# Fitting a minibinder to a hydrogenase maturation protease

A surface that mixes oily and charged side chains poses a chemical problem: a binder must shield the hydrocarbon from water without burying a charge that has no partner. The site considered here, on a hydrogenase maturation protease from Archaeoglobales, was such a surface, with leucines, isoleucines and a tyrosine lying among aspartates.

Target sequence: MKLVVCIGSDIGSDSFGFKVAERIRGKVNARLEEVTNYIDILTLLYDERYDMLIVVDAVRGEEDYRLVEFEVKTSGVVKAFLSHSISFFDAIKLAKALGILPGRVIVVGMGMSSLEVNEEKMDEVVELAAERVIELCSE

Starting design, a 68-residue minibinder: SMTLKEKFNEIVKKFDKKIKKLRKKGKATLEQAKKVAYDLVMEYLGDDDDLNQAKVLIFEMLVSRFQQ

Structure prediction before any mutation:
Amino acid sequence: MKLVVCIGSDIGSDSFGFKVAERIRGKVNARLEEVTNYIDILTLLYDERYDMLIVVDAVRGEEDYRLVEFEVKTSGVVKAFLSHSISFFDAIKLAKALGILPGRVIVVGMGMSSLEVNEEKMDEVVELAAERVIELCSE
Amino acid sequence: SMTLKEKFNEIVKKFDKKIKKLRKKGKATLEQAKKVAYDLVMEYLGDDDDLNQAKVLIFEMLVSRFQQ
């Protein structure tokens, strides 16, 4: 079984993950969850075992509106973050140490540098991300 | 002699059980959940200074789990 976690809020570019969730709901061969914090991934991974985790979120450090996809390697974890929040990579490292991390972890994201967003451009990336998540869940 | 994985599983199991009891009594507040989470983390992990990051993350995970 696969798990798709869409991370975000209702505000501006931070709504990317939730907009992708809306587009893929009922269309993926996976459990779909919307969360507001990376730490919530730990509870989901504790409650059930998955062979793949797909994380959908806006990301910093990439060109605005660029669709990015990468597989997470725990040996190459990079810490970066939004204020004082628990970082994604710290949550993934802990999940591995706890024996609850899936064998594959994939991030599908949109680059962002601010909350201010061009809705049309974001919607185009949401479509591309949704298509990619559906494809990953069919593998 | 318990591994981190085994300690974590016990922490969450006991947390869920204690929160269930508090909810039955109508006493499951965020403050109470934080106290339960803290006490369990320190009981199982408090003597290992190498686990300070894990203590923080597990505490925060338990608090978030309560709020769902």
């Amino acid at each position: 079984m696969k798990l798709v976690v869409c991370i975000g809020s209702d505000i501006g570019s931070d709504s990317f993950g939730f907009k992708v969730a809306e587009r893929i709901r009922g269309k993926v061969n996976a459990r779909l969850e919307e969360v507001t914090n990376y730490i919530d991934i730990l509870t989901l991974l504790y409650d059930e075992r998955y062979d793949m985790l797909i994380v959908v979120d806006a990301v910093r450090g990439e060109e605005d509106y660029r669709l990015v996809e990468f597989e997470v390697k725990t040996s190459g974890v990079v810490k970066a973050f939004l204020s004082h929040s628990i970082s994604f990579f710290d949550a993934i490292k802990l999940a591995k140490a706890l024996g609850i991390l899936p064998g594959r972890v994939i991030v599908v994201g949109m680059g962002m540098s601010s909350l201010e967003v061009n809705e049309e451009k974001m919607d185009e990336v949401v479509e591309l991300a949704a298509e990619r998540v559906i494809e990953l869940c069919s593998e | 002699s318990m591994t981190l994985k085994e300690k974590f599983n016990e922490i969450v199991k006991k947390f869920d059980k204690k929160i269930k009891k508090l909810r039955k009594k109508g006493k499951a507040t965020l403050e109470q959940a934080k106290k339960v989470a803290y006490d369990l983390v320190m009981e199982y992990l408090g003597d290992d200074d190498d686990l300070n990051q894990a203590k923080v993350l597990i505490f925060e995970m338990l608090v978030s789990r309560f709020q769902q």

All structures and outcomes here were computed, and none was measured. At the start, the binder's first helix lay against the target's Tyr46, Leu98 and Ile100, while its third helix ran from Leu94 past Ile39 to Asp40 and Asp47. Each trial made one edit to the binder and was compared with the reference, the best design up to that point.

## 1. Alanine in place of Val36

The binder's Val36, in the second helix, had no lasting contact with the target. Trimming it to alanine left computed binding about the same, and the edit was not kept. Alanine made no lasting contact either, so the lost methyl groups probably mattered little to the interface.

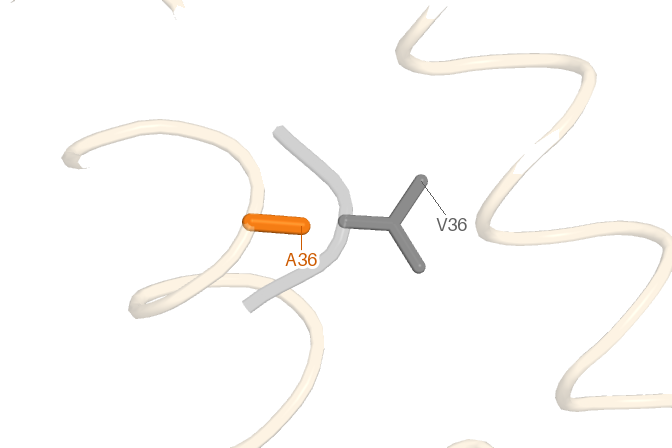
Alanine in place of Val36, with no target residue near enough to draw; in the close-ups the old side chain is gray, the new one orange and target residues blue. Here and below, any dashes link polar atoms that lie close in one sampled model; only those that persist from model to model count as bonds in the text.

## 2. Valine in place of Met61

Met61, in the binder's third helix, lay against the target's Ile39, Leu42 and Thr43. With valine there, computed binding went down sharply, and the model could not place the binder reliably. Valine is also nonpolar, but it is short and branches beside the backbone, so it probably lacked methionine's reach.

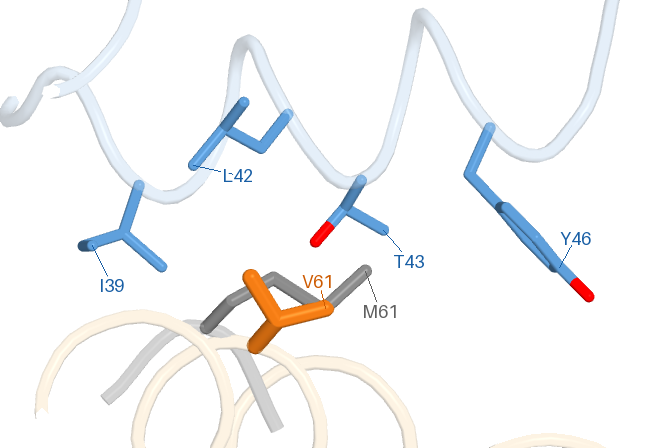
Valine in place of Met61, beside the target's Ile39, Leu42, Thr43 and Tyr46.

## 3. Phenylalanine in place of Ile58

Ile58, also in the third helix, only grazed the target's Leu94. The phenylalanine variant came out far behind in the prediction and had no dependable bound position. Losing so faint a contact hardly explained this; the ring may have crowded the interface or the binder's own helices.

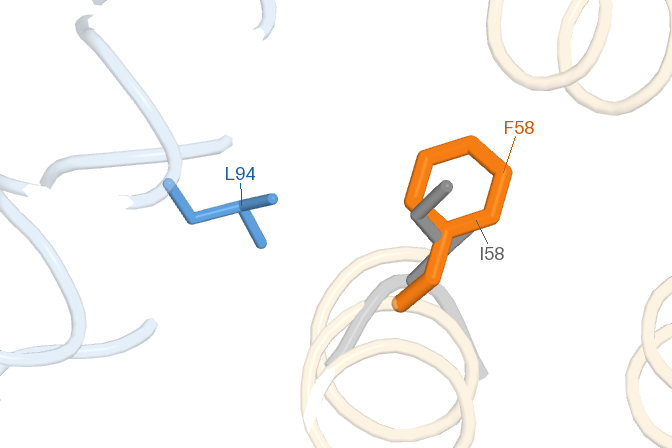
Phenylalanine in place of Ile58, near the target's Leu94.

## 4. Arginine in place of Met61

Arginine offered a long, charged side chain where methionine met the target's Ile39, Leu42 and Thr43. The design was much less likely to bind, by the model, and its placement was uncertain. Length alone was evidently not enough, perhaps because a charge is costly to bury in a largely nonpolar patch.

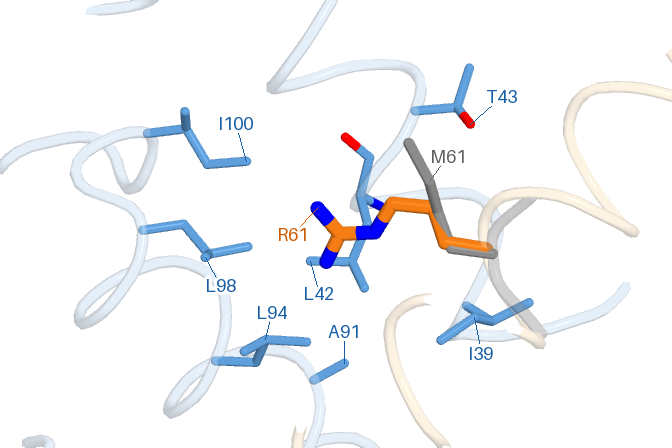
Arginine in place of Met61, overlaid on the reference's pose, with target residues including Ile39, Leu42, Thr43 and Leu94.

## 5. Tryptophan in place of Lys5

Lys5, in the binder's first helix, rested against the target's Leu98. With tryptophan, the modelled interaction got much stronger, and this design became the reference.

The new ring lay against the target's Tyr46 and Ile100. The binder's Asn9 gained a hydrogen bond to Tyr46, while its Phe8 lost touch with Ile100. A broad, rigid ring probably covered this hydrophobic surface better than a flexible lysine could.

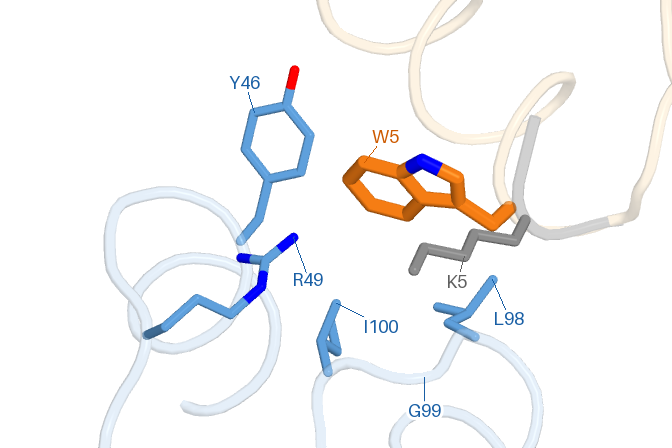
Tryptophan in place of Lys5, among the target's Tyr46, Arg49, Leu98, Gly99 and Ile100.

## 6. Serine in place of Met61

This edit put a small polar residue where methionine had covered the target's Ile39, Leu42 and Thr43. Computed binding fell steeply, even with Trp5 now present, and no trustworthy arrangement of the complex emerged. Serine probably left most of methionine's space empty.

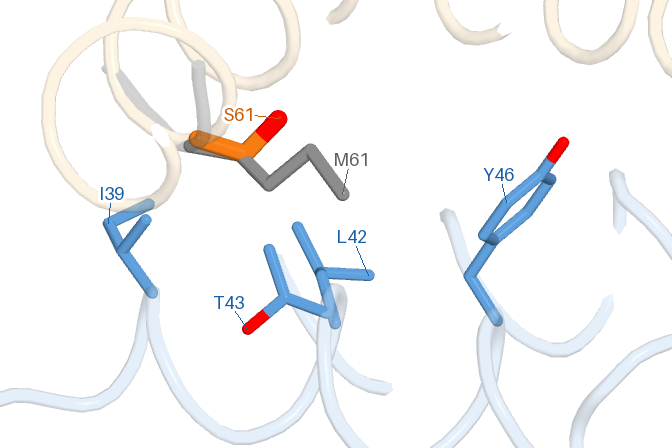
Serine in place of Met61, with the target's Ile39, Leu42, Thr43 and Tyr46.

## 7. Arginine in place of Ser64

Ser64, late in the binder's third helix, made a hydrogen bond to the target's Asp40. The arginine variant came out ahead in the prediction and became the reference, now carrying both Trp5 and Arg64.

Arginine formed a salt bridge with Asp40, hydrogen-bonded to the target's Thr36, and lay along Asn37, Ile39 and Asp40. The gain probably came from combining a hydrocarbon stem with a flat, charged guanidinium tip that can donate hydrogen bonds in several directions.

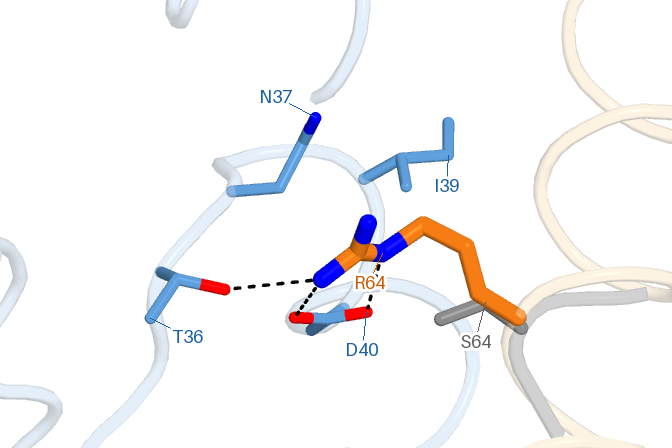
Arginine in place of Ser64, facing the target's Thr36, Asn37, Ile39 and Asp40.

## 8. Lysine in place of Arg64

Lysine preserved the positive charge at the position where arginine engaged the target's Thr36, Asn37, Ile39 and Asp40. The modelled interaction got much weaker.

Lysine still touched Ile39 and formed the Asp40 salt bridge, but the Thr36 hydrogen bond and the close fit to Asn37 and Asp40 disappeared. The binder's Arg65 also came away from the target's Thr43. Arginine's shape and hydrogen bonding therefore seemed to matter beyond its charge.

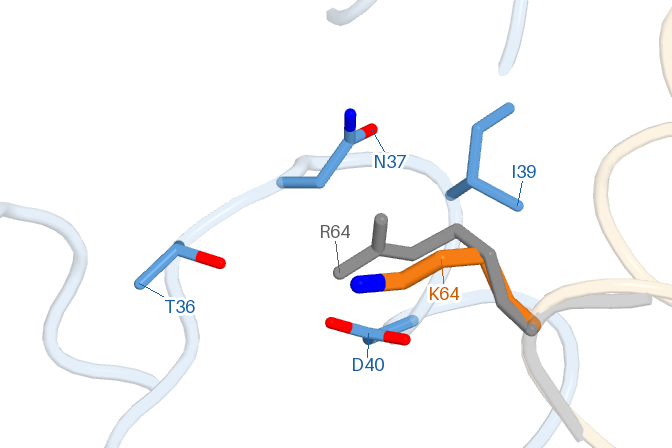
Lysine in place of Arg64, beside the target's Thr36, Asn37, Ile39 and Asp40.

## 9. Lysine in place of Trp5

This edit restored the original lysine, with Arg64 present, removing the ring that lay on the target's Tyr46 and Ile100. Computed binding went down, so tryptophan stayed.

Lysine settled against the target's Leu98 and Gly99. The binder's Arg65 picked up contact with Tyr46, but Asn9 lost its hydrogen bond to that residue. That bond had now come and gone with tryptophan, suggesting that the ring helped align its neighbours.

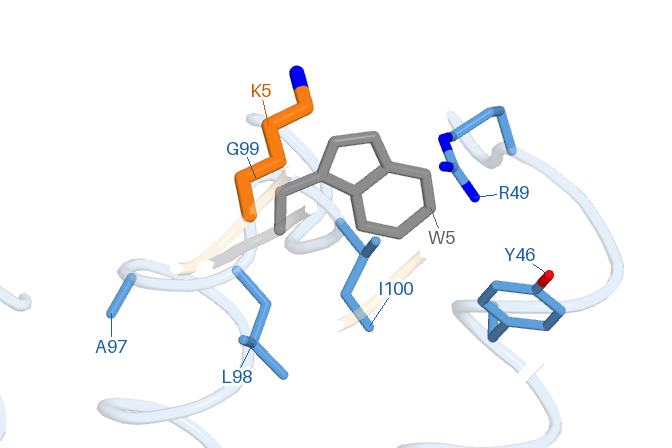
Lysine in place of Trp5, with target residues including Tyr46, Leu98, Gly99 and Ile100.

## 10. Tyrosine in place of Leu57

Leu57, in the binder's third helix, nestled against the target's Ile39, Asp90 and Leu94. Tyrosine made the design far less likely to bind, by the model, which could not settle on a bound position. A space that suited leucine may have been too tight for a rigid ring and its hydroxyl.

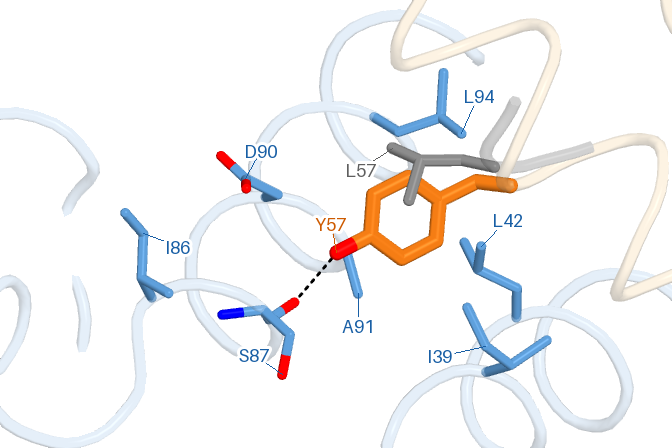
Tyrosine in place of Leu57, among target residues including Ile39, Ile86, Asp90 and Leu94.

## 11. Serine in place of Gln68

Gln68, the binder's last residue, lay beyond the third helix and hydrogen-bonded to the target's Asp40. Shortening it to serine left the prediction essentially level, and the reference stood. Serine made no persistent contact. A bond from an exposed chain end was probably worth little, since water can supply much the same interaction.

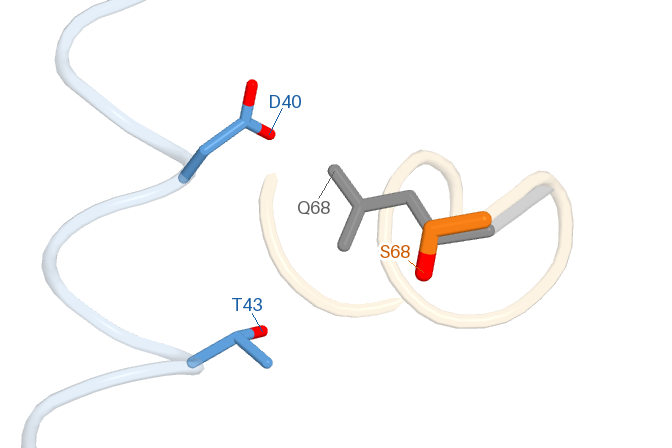
Serine in place of Gln68, near the target's Asp40 and Thr43.

## 12. Leucine in place of Met61

Leucine is close in size and polarity to the methionine that spanned the target's Ile39, Leu42 and Thr43. This variant came out far behind in the prediction.

Of those partners, leucine retained only Leu42. The binder's Arg65 lost Thr43 as well, although Trp5 gained contact with the target's Leu98. The patch appeared to need methionine's slim, unbranched shape as well as its nonpolar character.

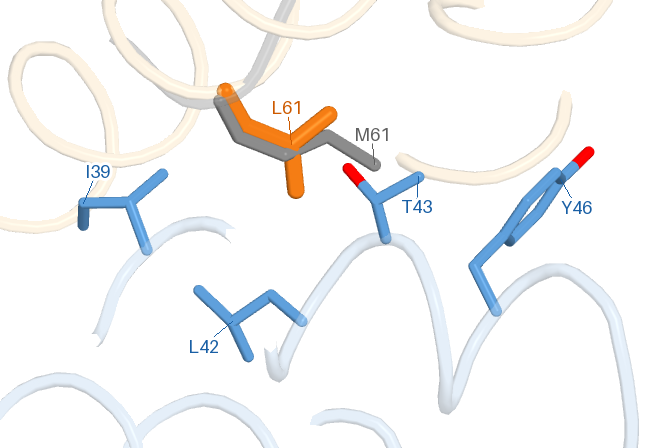
Leucine in place of Met61, against the target's Ile39, Leu42, Thr43 and Tyr46.

## 13. Phenylalanine in place of Ala54

Ala54, in the binder's third helix, just brushed the target's Leu94. With phenylalanine, computed binding held roughly steady, and the edit was not carried forward.

The ring reached the target's Lys93, Leu94 and Ala97, and the binder's Leu4 also met Ala97. There was apparently room here, but the added contacts brought no clear predicted benefit, for reasons the structure did not reveal.

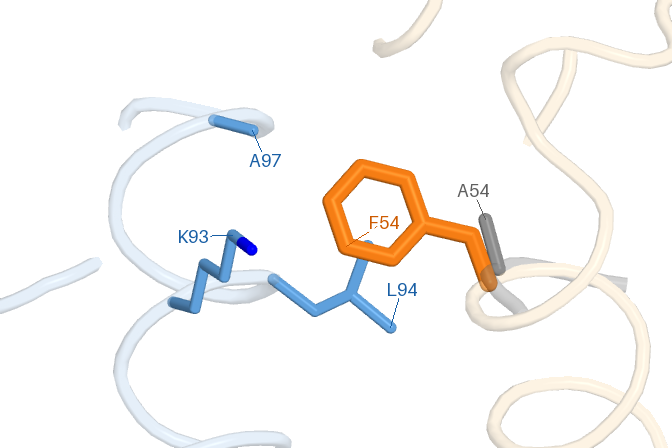
Phenylalanine in place of Ala54, beside the target's Lys93, Leu94 and Ala97.

## 14. Leucine in place of Phe8

Phe8, in the binder's first helix, sat against the target's Tyr46 and Leu98. Replacing it with leucine made the modelled interaction much weaker.

Leucine kept both partners, and the binder's Leu4, Trp5 and Gln53 gained contacts with the target's Ala97, Arg49 and Asp90, respectively. On the third helix, however, Met61 lost the target's Thr43, and Arg64 lost its Thr36 hydrogen bond and its close fit to Asp40. The smaller side chain may have let the whole binder shift.

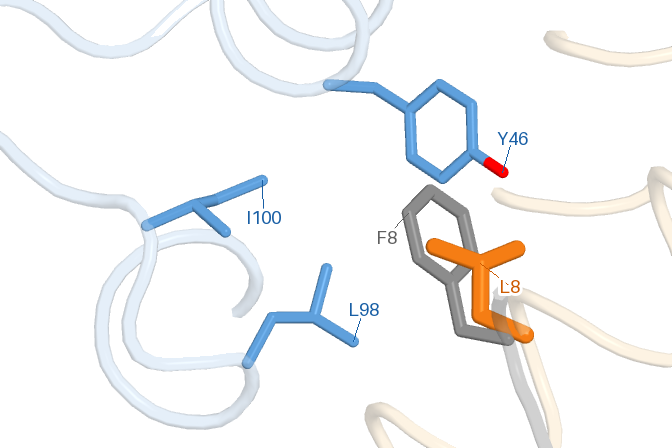
Leucine in place of Phe8, with the target's Tyr46, Leu98 and Ile100.

## 15. Leucine in place of Lys13

Lys13, farther along the binder's first helix, made only glancing contact with the target's Tyr46. The leucine variant was about as likely to bind, by the model, and the reference was retained. Leucine's contact was just as faint, so the position probably lay too far out for either side chain to matter much.

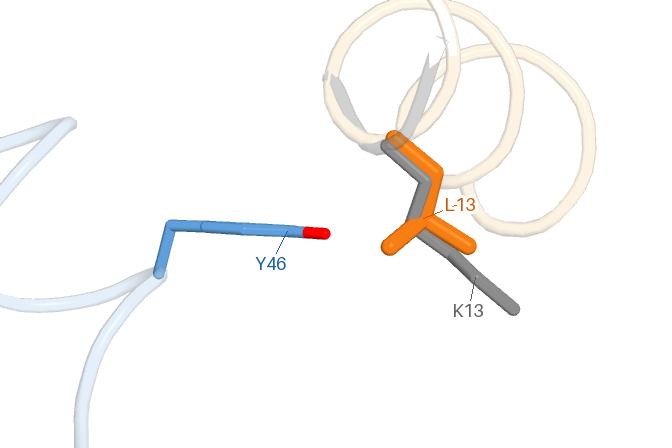
Leucine in place of Lys13, near the target's Tyr46.

## 16. Glutamine in place of Val12

Val12, in the binder's first helix, pressed against the target's Tyr46. With glutamine, computed binding went down a long way, and the model gave no reliable placement. A longer side chain ending in a polar amide was probably a poor match for this snug nonpolar contact.

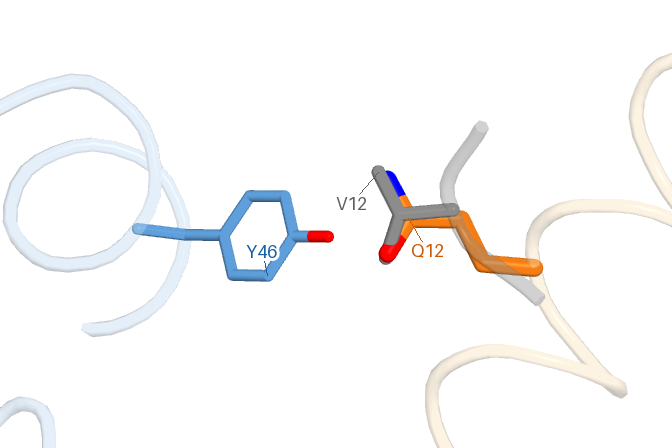
Glutamine in place of Val12, beside the target's Tyr46.

## 17. Methionine in place of Val12

Methionine lengthened the side chain against the target's Tyr46 while keeping it nonpolar. It came out behind in the prediction, though less so than glutamine had. It still touched Tyr46, so the contacts alone did not explain the loss. Both results were consistent with a preference for a compact hydrophobic residue.

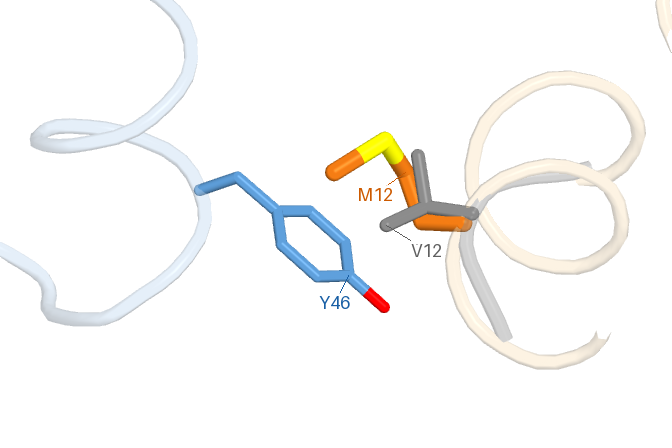
Methionine in place of Val12, next to the target's Tyr46.

## 18. Leucine in place of Arg64

This edit removed the charge from the position that engaged the target's Thr36, Asn37, Ile39 and Asp40. The modelled interaction got weaker.

Leucine stayed against Asn37 and Ile39 but could form neither the salt bridge nor the Thr36 hydrogen bond. Its predicted loss was smaller than lysine's, suggesting that a close fit counted here and that the salt bridge was only part of arginine's value.

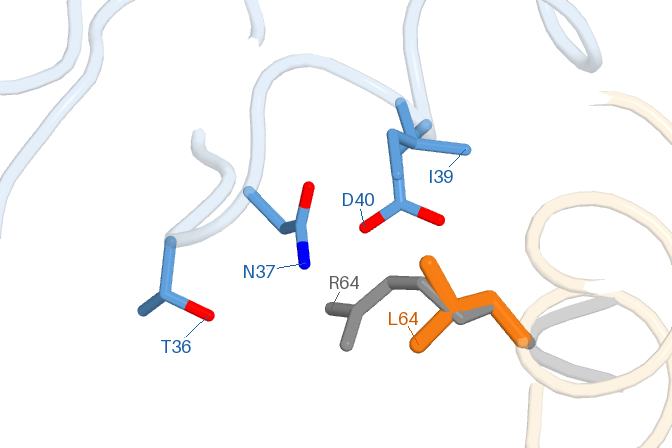
Leucine in place of Arg64, facing the target's Thr36, Asn37, Ile39 and Asp40.

## 19. Aspartate in place of Met61

Aspartate put a short, negatively charged side chain where methionine lay on the target's Ile39, Leu42 and Thr43. Computed binding dropped heavily, and the binder's position became uncertain. The carboxylate would probably have given up its water for little return, on a surface that already carried acidic residues.

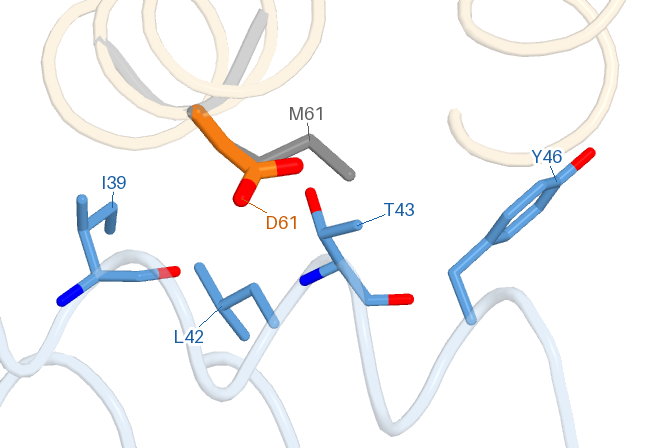
Aspartate in place of Met61, overlaid on the reference's pose, with the target's Ile39, Leu42, Thr43 and Tyr46.

## The final design and what the target wants

The best design was the reference from trial 7, with tryptophan in place of Lys5 and arginine in place of Ser64. It came out far ahead of the start in the prediction, and its interface was modelled with confidence.

Final sequence: SMTLWEKFNEIVKKFDKKIKKLRKKGKATLEQAKKVAYDLVMEYLGDDDDLNQAKVLIFEMLVRRFQQ

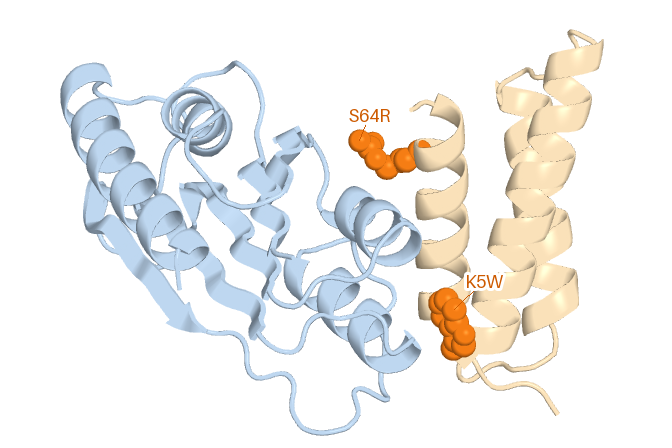
The whole final complex, with the target in pale blue, the binder in pale orange and the side chains that differ from the start as orange spheres.

On the binder's first helix, the predictions favored a nonpolar cluster around the target's Tyr46, Leu98 and Ile100: a broad tryptophan ring at position 5, an aromatic phenylalanine at 8 and a compact valine at 12.

On the third helix, they favored leucine at 57 and a long, unbranched, uncharged methionine at 61, both meeting the target's Ile39. At 64 they favored arginine, which paired with the target's Asp40 while also reaching Thr36 and Asn37. The binder's Arg65 formed a salt bridge with the target's Asp47, and its Gln53 hydrogen-bonded to Asp90, but neither was tested by an edit. Binder positions 13, 36, 54 and 68 tolerated the changes tried without clear gain.

The predictions argued against aromatic rings at binder positions 57 and 58, longer side chains at 12, and short, branched or charged ones at 61. They also warned against seemingly conservative swaps: leucine for Phe8 or Met61, and lysine for Arg64. For this target, they favored matching a side chain's shape as closely as its charge or hydrophobicity.